The target was a TF-B3 domain-containing protein from the grass family, Poaceae, and the sequence used may be a single domain of it. The binder was a nanobody (VHH) of 124 residues. All structures and effects described here came from computation, and none was measured by experiment.

Target sequence: MFDKVVTPSDVGKLNRLVIPKQHAEKYFPLDATANEKGLLLSFEDRTGKLWRFRYSYWNSSQSYVMTKGWSRFVKEKRLDAGDTVSFCRGAAEATRDRLFIDWKRRADL

Starting nanobody: QVQLVESGGGLVQAGDSLRVSCAGSGFTFDLYSMGWFRQAPGKEREFVASINRIGKTTYADSVRGRFTISRDNAESMMYLQMNSLKPEDTAVYYCAAVRLLLGIVTSVDDWDYWGQGTQVTVSS

Folding the sequences together gives this model.
Amino acid sequence: MFDKVVTPSDVGKLNRLVIPKQHAEKYFPLDATANEKGLLLSFEDRTGKLWRFRYSYWNSSQSYVMTKGWSRFVKEKRLDAGDTVSFCRGAAEATRDRLFIDWKRRADL
Amino acid sequence: QVQLVESGGGLVQAGDSLRVSCAGSGFTFDLYSMGWFRQAPGKEREFVASINRIGKTTYADSVRGRFTISRDNAESMMYLQMNSLKPEDTAVYYCAAVRLLLGIVTSVDDWDYWGQGTQVTVSS
């Protein structure tokens, strides 16, 4: 689906990941009448562990964010700014109803 | 205002069948994953069955093969057909809903909206 290079804010004290508007609107469309709970996203990592994130639009910052659950993913995977997170949907017929998350460490200089 | 209302609970004998229903209102029913949970006295609320918005079903091992979840999106209804009931199926059965894009969730904490429950009692 898309990748994002995480920023210092994405792995910092704000406990949220900003999703770029183009990707958010293409892959995680919210209804104009979205409820106060937002959308629940369930991603599977390469070990088969499920990661659940709340996904909503924040009017104050005009941004699409993953919130609840994101900081646990950052902590467990030890993500740092400059690392890449990948979001995918299953390509095979048996996995097309599943979402996957992966990450890779920034290349050292 | 999201409302979930269960009905159809009652007292039955072991080996009987019973169908419980959940009526949903205040949301676009076919965009939601729907589920049944149950809570026996002195126990934690536990997952029973779910059906996502594309019709994929999931069952707890203890009920697989005996219980069938279904939904009627046109009527905003979800059902649980319970066959071959056992005394250990005695519980309050709760309808639940969550707006889940894809996949399956079975933990109590993943579900946003709950009904008030319907009592199912299976006597030996």
């Amino acid at each position: 689906m898309f990748d994002k290079v995480v920023t210092p804010s994405d792995v910092g004290k704000l406990n949220r990941l900003v999703i770029p508007k183009q990707h958010a609107e293409k892959y995680f469309p919210l209804d104009a009448t979205a409820n106060e709970k937002g959308l629940l996203l369930s991603f599977e990592d390469r070990t088969g562990k499920l990661w659940r994130f709340r996904y909503s639009y924040w009017n104050s910052s005009q941004s699409y964010v993953m919130t609840k659950g994101w900081s646990r993913f950052v902590k467990e995977k030890r993500l740092d700014a400059g690392d890449t997170v990948s979001f995918c949907r299953g390509a095979a017929e048996a996995t097309r109803d599943r979402l996957f998350i992966d990450w890779k460490r920034r290349a050292d200089l | 205002q999201v409302q979930l209302v269960e009905s159809g609970g009652g007292l039955v004998q072991a080996g009987d069948s019973l169908r419980v229903s959940c009526a949903g209102s205040g949301f676009t029913f076919d965009l939601y994953s729907m589920g049944w949970f149950r809570q026996a006295p002195g126990k934690e609320r536990e997952f029973v069955a779910s059906i996502n918005r594309i019709g994929k079903t999931t069952y707890a091992d203890s009920v697989r093969g005996r219980f069938t979840i279904s939904r009627d999106n046109a009527e905003s209804m979800m059902y649980l057909q319970m066959n071959s009931l056992k005394p250990e199926d005695t519980a309050v059965y709760y309808c639940a809903a969550v707006r889940l894009l894809l996949g399956i969730v079975t933990s109590v904490d993943d579900w946003d909206y709950w009904g008030q429950g319907t009592q199912v009692t299976v006597s030996s």

Residues are numbered sequentially along each chain, without an antibody numbering scheme. The site centred on the target's strand at Leu39 to Leu41, flanked by Phe28, Lys37, Arg52, Arg54 and the loop carrying Asp97. The starting nanobody met it mainly through CDR3, with Lys56 reaching in from CDR2. Each variant was made from the best design so far, called the reference, and compared with it.

## Variant 1: Gly103→His

The binder's Gly103, in CDR3, only grazed the target's Asp97. The Gly103→His variant was predicted to engage the target far less strongly than the reference did. No reliable pose emerged, so its contacts could not be read. The loop may have had no room for a ring here, or may have needed a backbone shape that glycine allows.

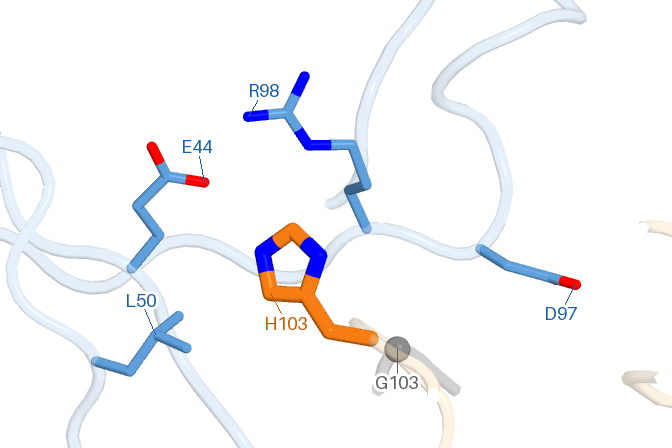
Gly103→His near the target's Glu44, Leu50, Asp97 and Arg98, with the old side chain in gray, the new one in orange and target residues in blue. These views use one predicted model apiece and draw its polar contacts as dashes; the discussion ignores those that don't recur across predictions.

## Variant 2: Asp110→Asn

Asp110 in CDR3 lay against the target's Arg52 and formed a salt bridge with it. In the Asp110→Asn variant, the modelled interaction was weakened, and the complex could not be placed with confidence. Asparagine has nearly the shape of aspartate without its charge, which suggested that the charge pairing mattered. Asp110 stayed.

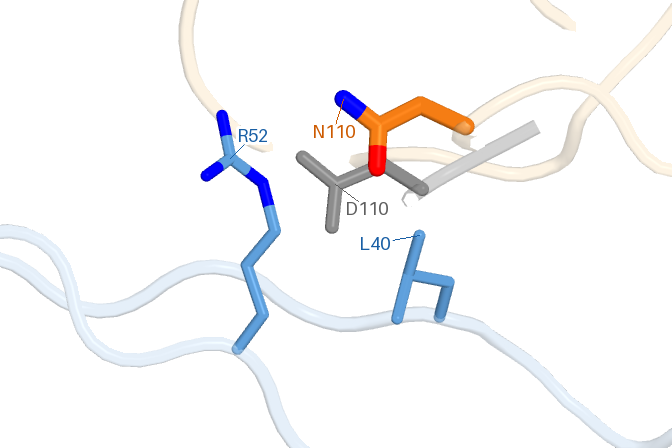
Asp110→Asn beside the target's Leu40 and Arg52.

## Variant 3: Ile104→Pro

Ile104 in CDR3 made only marginal contact with the target's Arg52. The Ile104→Pro variant was predicted to bind worse, and its pose was uncertain. With so little contact to lose, the likelier cause lay in the backbone: proline restricts its rotation and removes an amide hydrogen. The mutation was dropped.

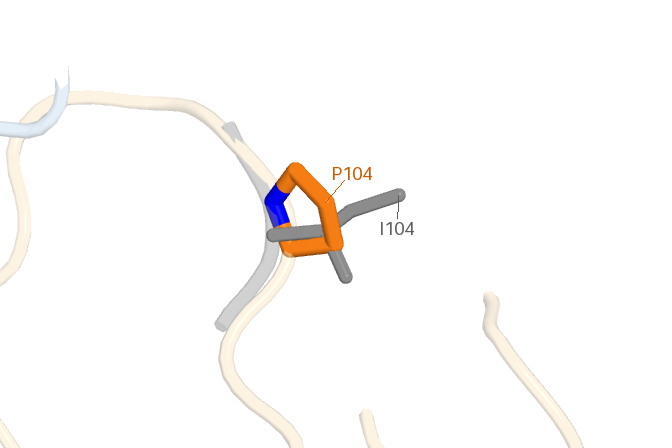
Ile104→Pro, with no target residue close enough to be drawn.

## Variant 4: Gly103→Leu

Gly103, at the fringe of the target's Asp97, was next replaced with leucine. This variant was computed to engage the target far less strongly than the reference, again without a dependable pose. A polar ring and a hydrophobic chain had fared alike, pointing to a need for glycine's small size or backbone freedom.

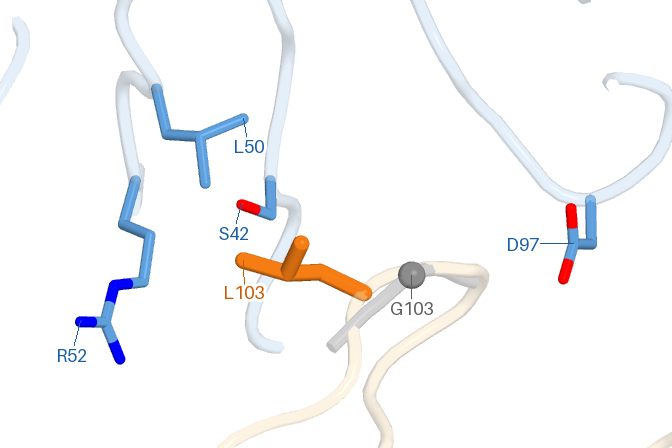
Gly103→Leu with the target's Ser42, Leu50, Arg52 and Asp97.

## Variant 5: Val105→Ile

Val105 in CDR3 rested on the target's Leu40 and Arg52. In the Val105→Ile variant, the predicted interaction was preserved. Ile105 still touched Leu40 but no longer packed against Arg52. Both side chains are branched and nonpolar, and the extra carbon apparently offered no net gain, so valine was retained.

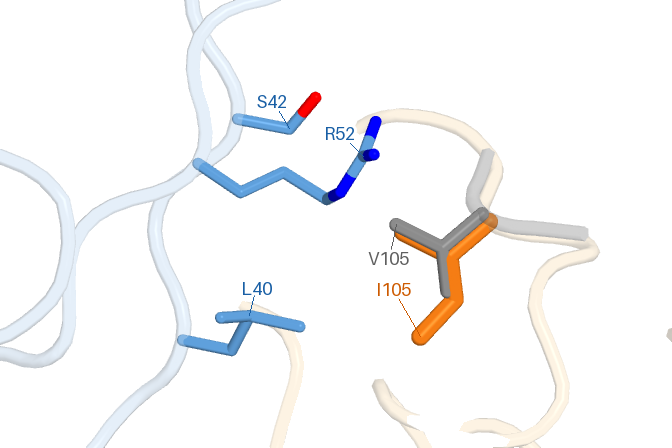
Val105→Ile beside the target's Leu40, Ser42 and Arg52.

## Variant 6: Val105→Asp

The same valine, lying on the target's Leu40 and Arg52, was changed to aspartate. The Val105→Asp variant was expected to bind worse and yielded no trustworthy pose. Although the arginine offered a possible charge partner, a carboxylate against leucine would shed water at a cost. Together with the isoleucine result, this suggested a position suited to nonpolar residues.

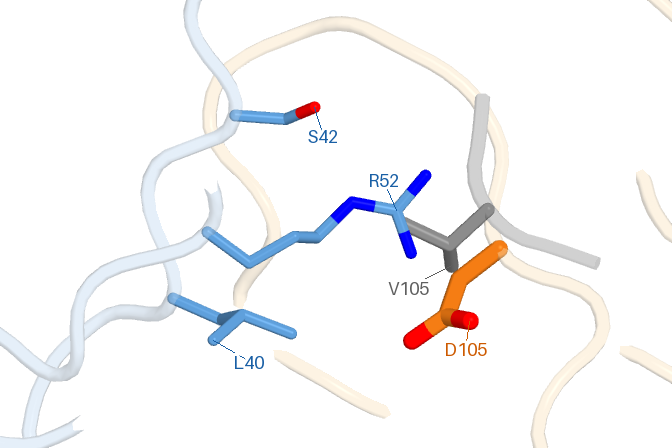
Val105→Asp with the target's Leu40, Ser42 and Arg52.

## Variant 7: Ile104→Lys

Ile104, which scarcely reached the target's Arg52, was replaced with lysine. The variant engaged the target about as strongly as the reference in the prediction. Lys104 merely brushed the target's Ser42. This side chain probably faced mostly solvent, consistent with the earlier proline having disturbed the backbone. The reference was unchanged.

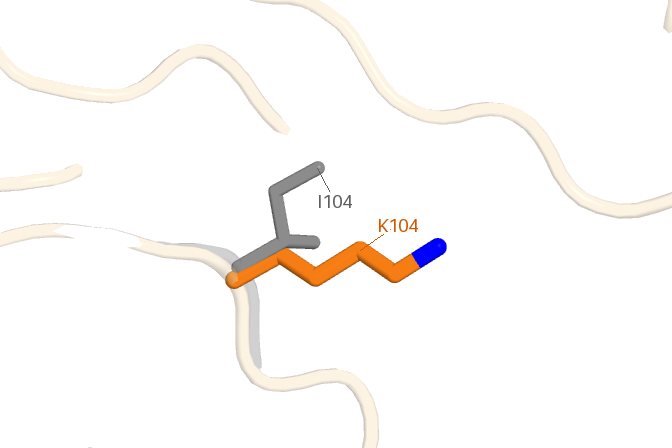
Ile104→Lys, with no target residue within drawing range.

## Variant 8: Arg99→Asn

Arg99 in CDR3 packed against the target's Leu39 and shared a backbone hydrogen bond with Leu40. In the Arg99→Asn variant, the computed interaction was strengthened, and this design became the reference.

Asn99 kept both contacts, and the gains appeared in CDR1. The backbone of the binder's Thr28 hydrogen-bonded to the target's Thr33, while the binder's Leu31 and Tyr32 settled against the target's Asp31. Removing the long arginine plausibly let CDR1 approach that loop.

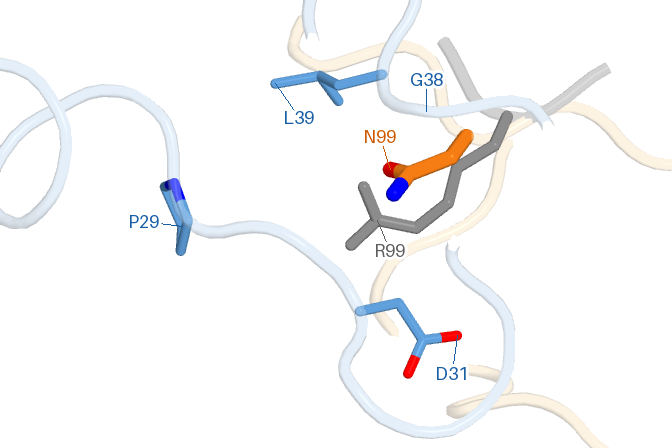
Arg99→Asn among the target's Pro29, Asp31, Gly38 and Leu39.

## Variant 9: Leu102→Ile

Leu102 in CDR3 sat against the target's Arg89, Asp97 and Leu99. The Leu102→Ile variant was predicted to bind worse and was set aside. Ile102 touched the same three residues, so the contacts did not explain the loss. Branching next to the backbone may have made the loop less comfortable in this space.

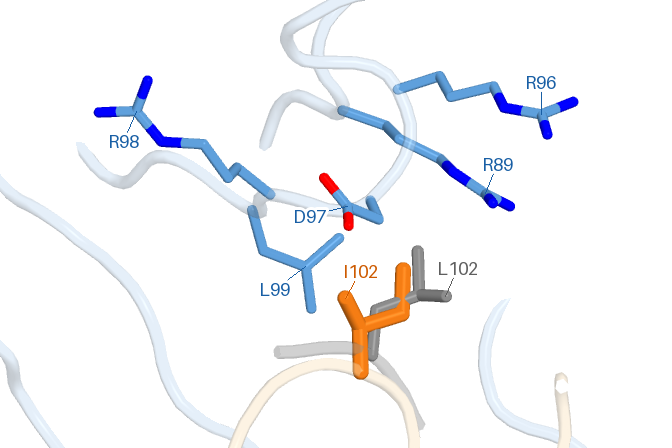
Leu102→Ile beside the target's Arg89, Asp97 and Leu99.

## Variant 10: Asp112→Thr

Asp112 in CDR3 lay against the target's Lys37 and formed a salt bridge with its Arg54. The Asp112→Thr variant was modelled as engaging the target far less strongly than the reference.

Thr112 still touched Lys37, but the salt bridge was gone. In CDR1, Thr28 lost its backbone hydrogen bond to the target's Thr33, and Tyr32 lost both its hydrogen bond and its packing with the target's Asp31. The aspartate, set between two basic residues, probably helped orient the whole nanobody, and it was kept.

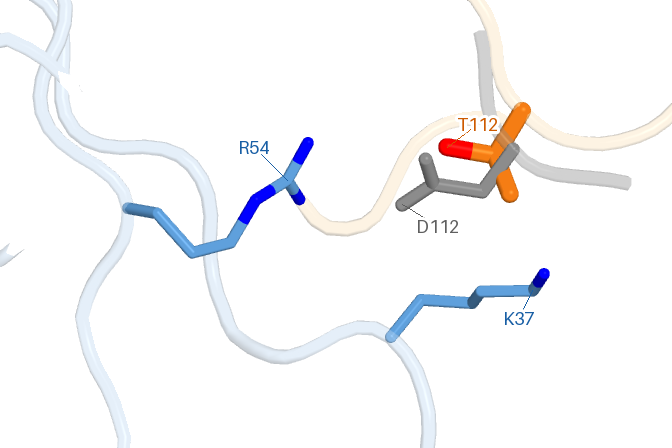
Asp112→Thr with the target's Lys37 and Arg54.

## Variant 11: Leu102→Gly

Leu102, packed against the target's Arg89, Asp97 and Leu99, was cut back to glycine. In this variant, the predicted interaction was greatly strengthened, and the design became the reference, now carrying Asn99 and Gly102.

Gly102 itself only skimmed the target's Ser42, Asp97, Arg98 and Leu99, but other binder residues gained hydrogen bonds. Leu101 paired backbone to backbone with the target's Ser42. In CDR2, Asn52 bonded to the target's Asp97, and Lys56 to the backbone of its Ala94. The leucine had probably acted as a spacer, and its removal let both loops seat more closely.

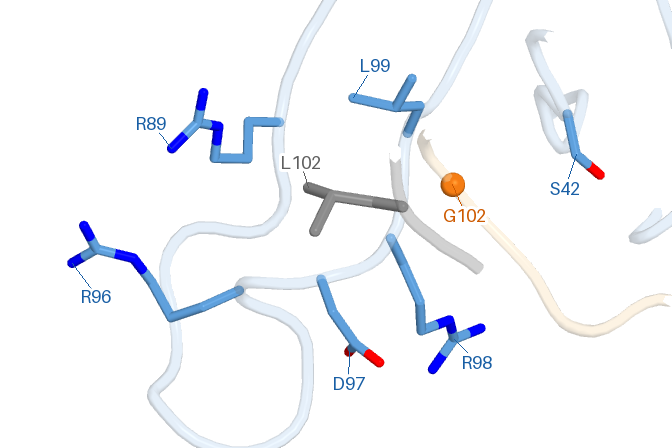
Leu102→Gly with the target's Ser42, Arg89, Asp97, Arg98 and Leu99.

## Variant 12: Tyr32→Lys

Tyr32 in CDR1 packed on the target's Asp31 and hydrogen-bonded to it. The Tyr32→Lys variant was expected to bind worse and was not kept.

Lys32 formed no salt bridge with that aspartate, bonding to the target's Thr33 instead. The binder's Thr28 also lost its hydrogen bonds to Asp31, although the backbone of its Asp110 gained one to the target's Arg54. Tyrosine's ring and hydroxyl seemed to hold this loop better than a flexible positive chain.

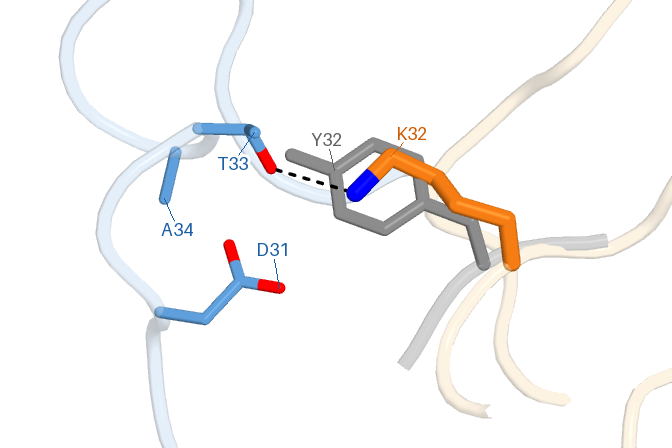
Tyr32→Lys near the target's Asp31, Thr33 and Ala34.

## Variant 13: Tyr113→Arg

Tyr113 in CDR3 lay against the target's Lys37. The Tyr113→Arg variant engaged the target less strongly than the reference, according to the prediction, and tyrosine stayed.

Arg113 gave up that packing and formed a salt bridge with the target's Glu36, while the binder's Ile54 gained contact with the target's Arg96. An exposed salt bridge was probably poor compensation for an aromatic ring along the lysine's carbon chain, especially with two positive charges now close together.

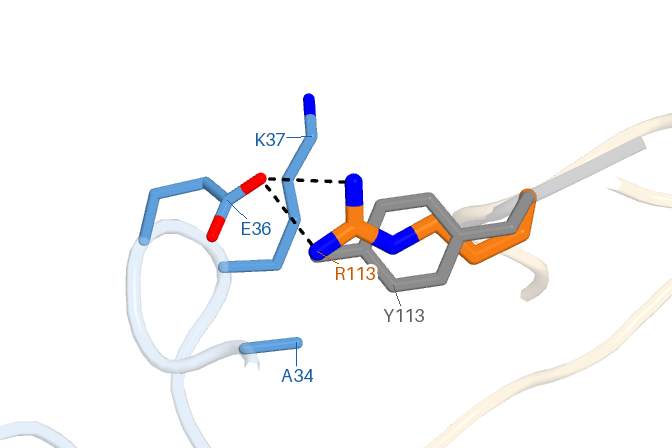
Tyr113→Arg with the target's Ala34, Glu36 and Lys37.

## Variant 14: Lys56→Ser

Lys56 in CDR2 packed on the target's Asp97, formed a salt bridge with it and hydrogen-bonded to the backbone of Ala94. In the Lys56→Ser variant, the modelled interaction was preserved. Ser56 made just a hydrogen bond to Asp97. A short polar donor apparently sufficed, perhaps because the lysine's bonds were exposed to competing water. The reference kept Lys56.

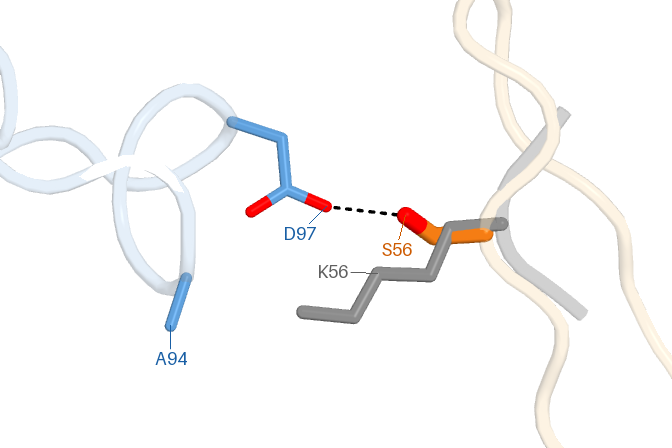
Lys56→Ser beside the target's Ala94 and Asp97.

## Variant 15: Thr28→Lys

Thr28 in CDR1 hydrogen-bonded to the target's Asp31 and Thr33 through both backbone and side chain. The Thr28→Lys variant was predicted to bind about as well. Lys28 kept the backbone bond to Asp31 and packed against that residue, but lost the other bonds. Either they contributed little or the new packing offset them. Threonine remained.

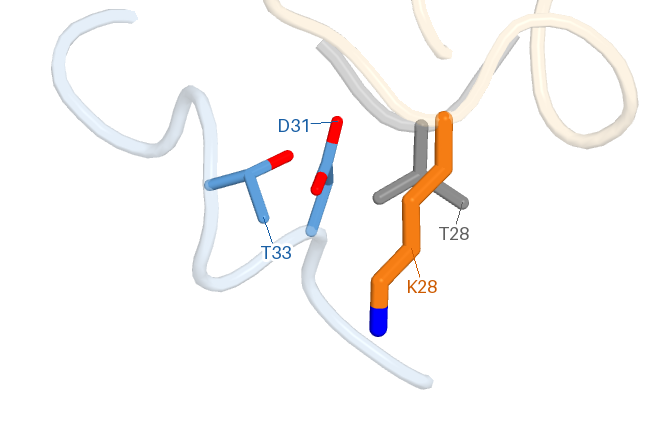
Thr28→Lys with the target's Asp31 and Thr33.

## Variant 16: Gly26→Ala

Gly26 in CDR1 lay just within reach of the target's Thr33 and Ala34. The Gly26→Ala variant was computed to engage the target about as strongly as the reference. Ala26 made the same faint contacts, so an added methyl group at this edge seemed neither to help nor to interfere. It was not carried forward.

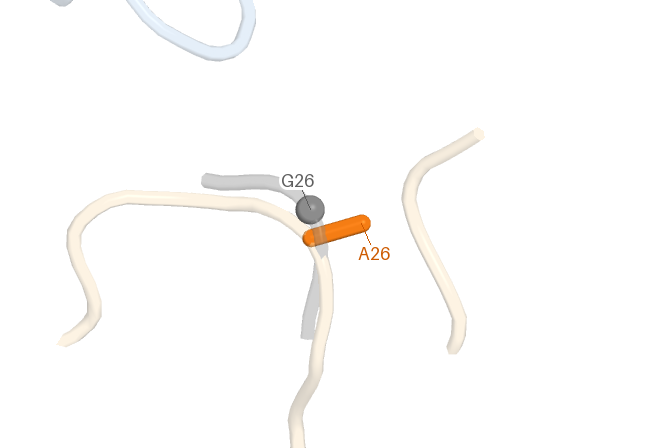
Gly26→Ala, with no target residue near enough to be shown.

## Variant 17: Gly102→Gln

Gly102 in CDR3 lightly touched the target's Ser42, Asp97, Arg98 and Leu99. In the Gly102→Gln variant, the predicted interaction was greatly weakened, and glycine was retained.

Gln102 hydrogen-bonded to the target's Arg89 and packed on its Asp97 and Leu99. The binder's Leu101 also reached that leucine, and the backbone of Ile104 bonded to the target's Arg52. In CDR2, however, Asn52 and Ile54 lost their contacts with Asp97, and Lys56 lost its bond to Ala94. Like leucine and isoleucine, glutamine probably propped the surfaces apart, trading a wider fit for local contacts.

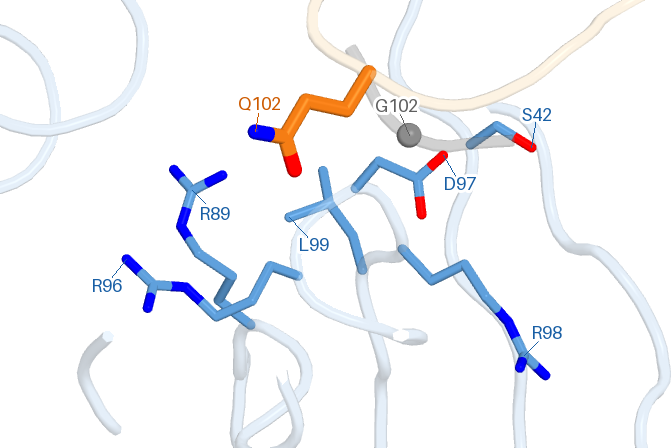
Gly102→Gln among the target's Ser42, Arg89, Asp97, Arg98 and Leu99.

## Variant 18: Asn99→Asp

Asn99 in CDR3 packed on the target's Leu39 and paired with the backbone of Leu40. The Asn99→Asp variant was expected to bind worse and was dropped.

Asp99 kept both contacts, and the backbone of the binder's Ile104 gained a bond to the target's Arg52, so the contacts alone did not account for the result. A negative charge beside Leu39 and near the target's Asp31 may have been costly. With arginine also ranking below asparagine, the position seemed to prefer a compact, neutral residue.

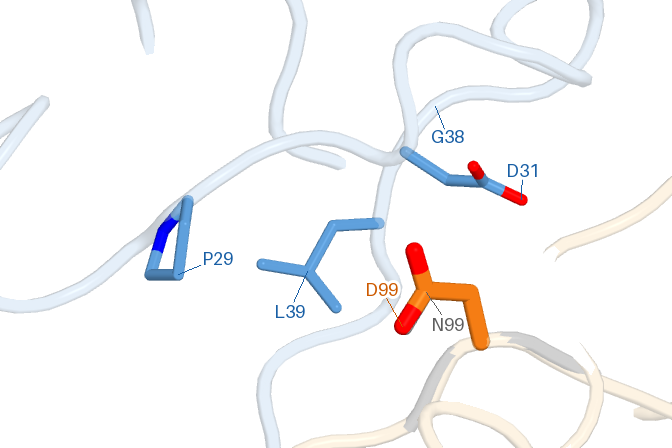
Asn99→Asp with the target's Pro29, Asp31, Gly38 and Leu39.

## Variant 19: Leu101→Trp

Leu101 in CDR3 nestled against the target's Phe28, Leu39 and Leu41, and made backbone hydrogen bonds with Leu40 and Ser42. The Leu101→Trp variant was predicted to engage the target less strongly than the reference, and leucine stayed.

Trp101 kept all these contacts and added the target's Pro29. Yet the binder's Tyr32 no longer packed on the target's Asp31, and its Lys56 lost the bond to the target's Ala94. The larger ring probably shifted the nanobody enough to loosen both flanking loops.

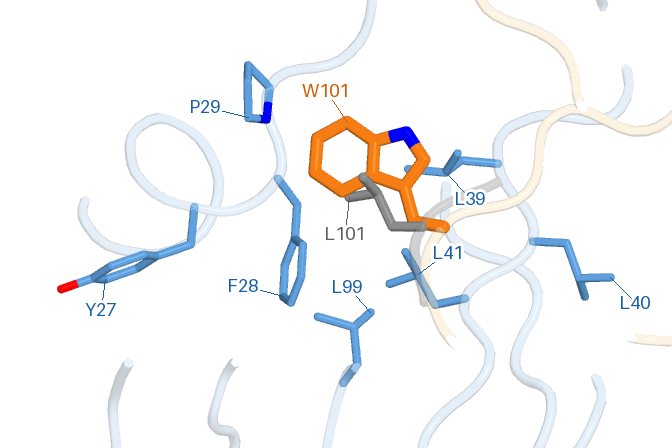
Leu101→Trp among the target's Phe28, Pro29, Leu39 and Leu41.

## What the predictions favored

The best design overall was Arg99→Asn/Leu102→Gly. It was predicted to bind far better than the starting nanobody, with a confidently modelled interface.

Final nanobody: QVQLVESGGGLVQAGDSLRVSCAGSGFTFDLYSMGWFRQAPGKEREFVASINRIGKTTYADSVRGRFTISRDNAESMMYLQMNSLKPEDTAVYYCAAVNLLGGIVTSVDDWDYWGQGTQVTVSS

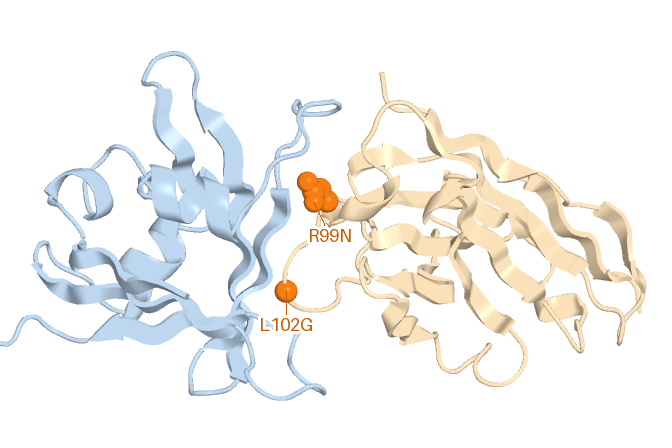
The final complex, with the target in pale blue, the binder in pale orange and the side chains that differ from the start as orange spheres.

The predictions favored a CDR3 lying close along the target's strand, with binder positions 99 and 101 pairing with the backbone of the target's Leu40 and Ser42. The binder's Val98 and Leu100 covered Leu40, though neither was varied. Compact, neutral asparagine suited position 99, leucine suited the hydrophobic patch under 101, and glycine was preferred at both 102 and 103. Position 105 accepted either valine or isoleucine.

Around this core, the models favored acidic residues at binder positions 110 and 112, facing the target's Arg52 and Arg54, and tyrosines at 32 and 113, against the target's Asp31 and Lys37. Binder positions 26, 28, 56 and 104 each tolerated a substitution.

The changes to avoid, on these predictions, were bulk at binder positions 101 to 103, proline at 104, charge at 99, aspartate at 105, loss of either aspartate that paired with an arginine, and basic residues in place of the two tyrosines. Both gains came from shortening a CDR3 side chain, which appeared to let CDR1 and CDR2 reach the target's loops at Asp31 and Asp97.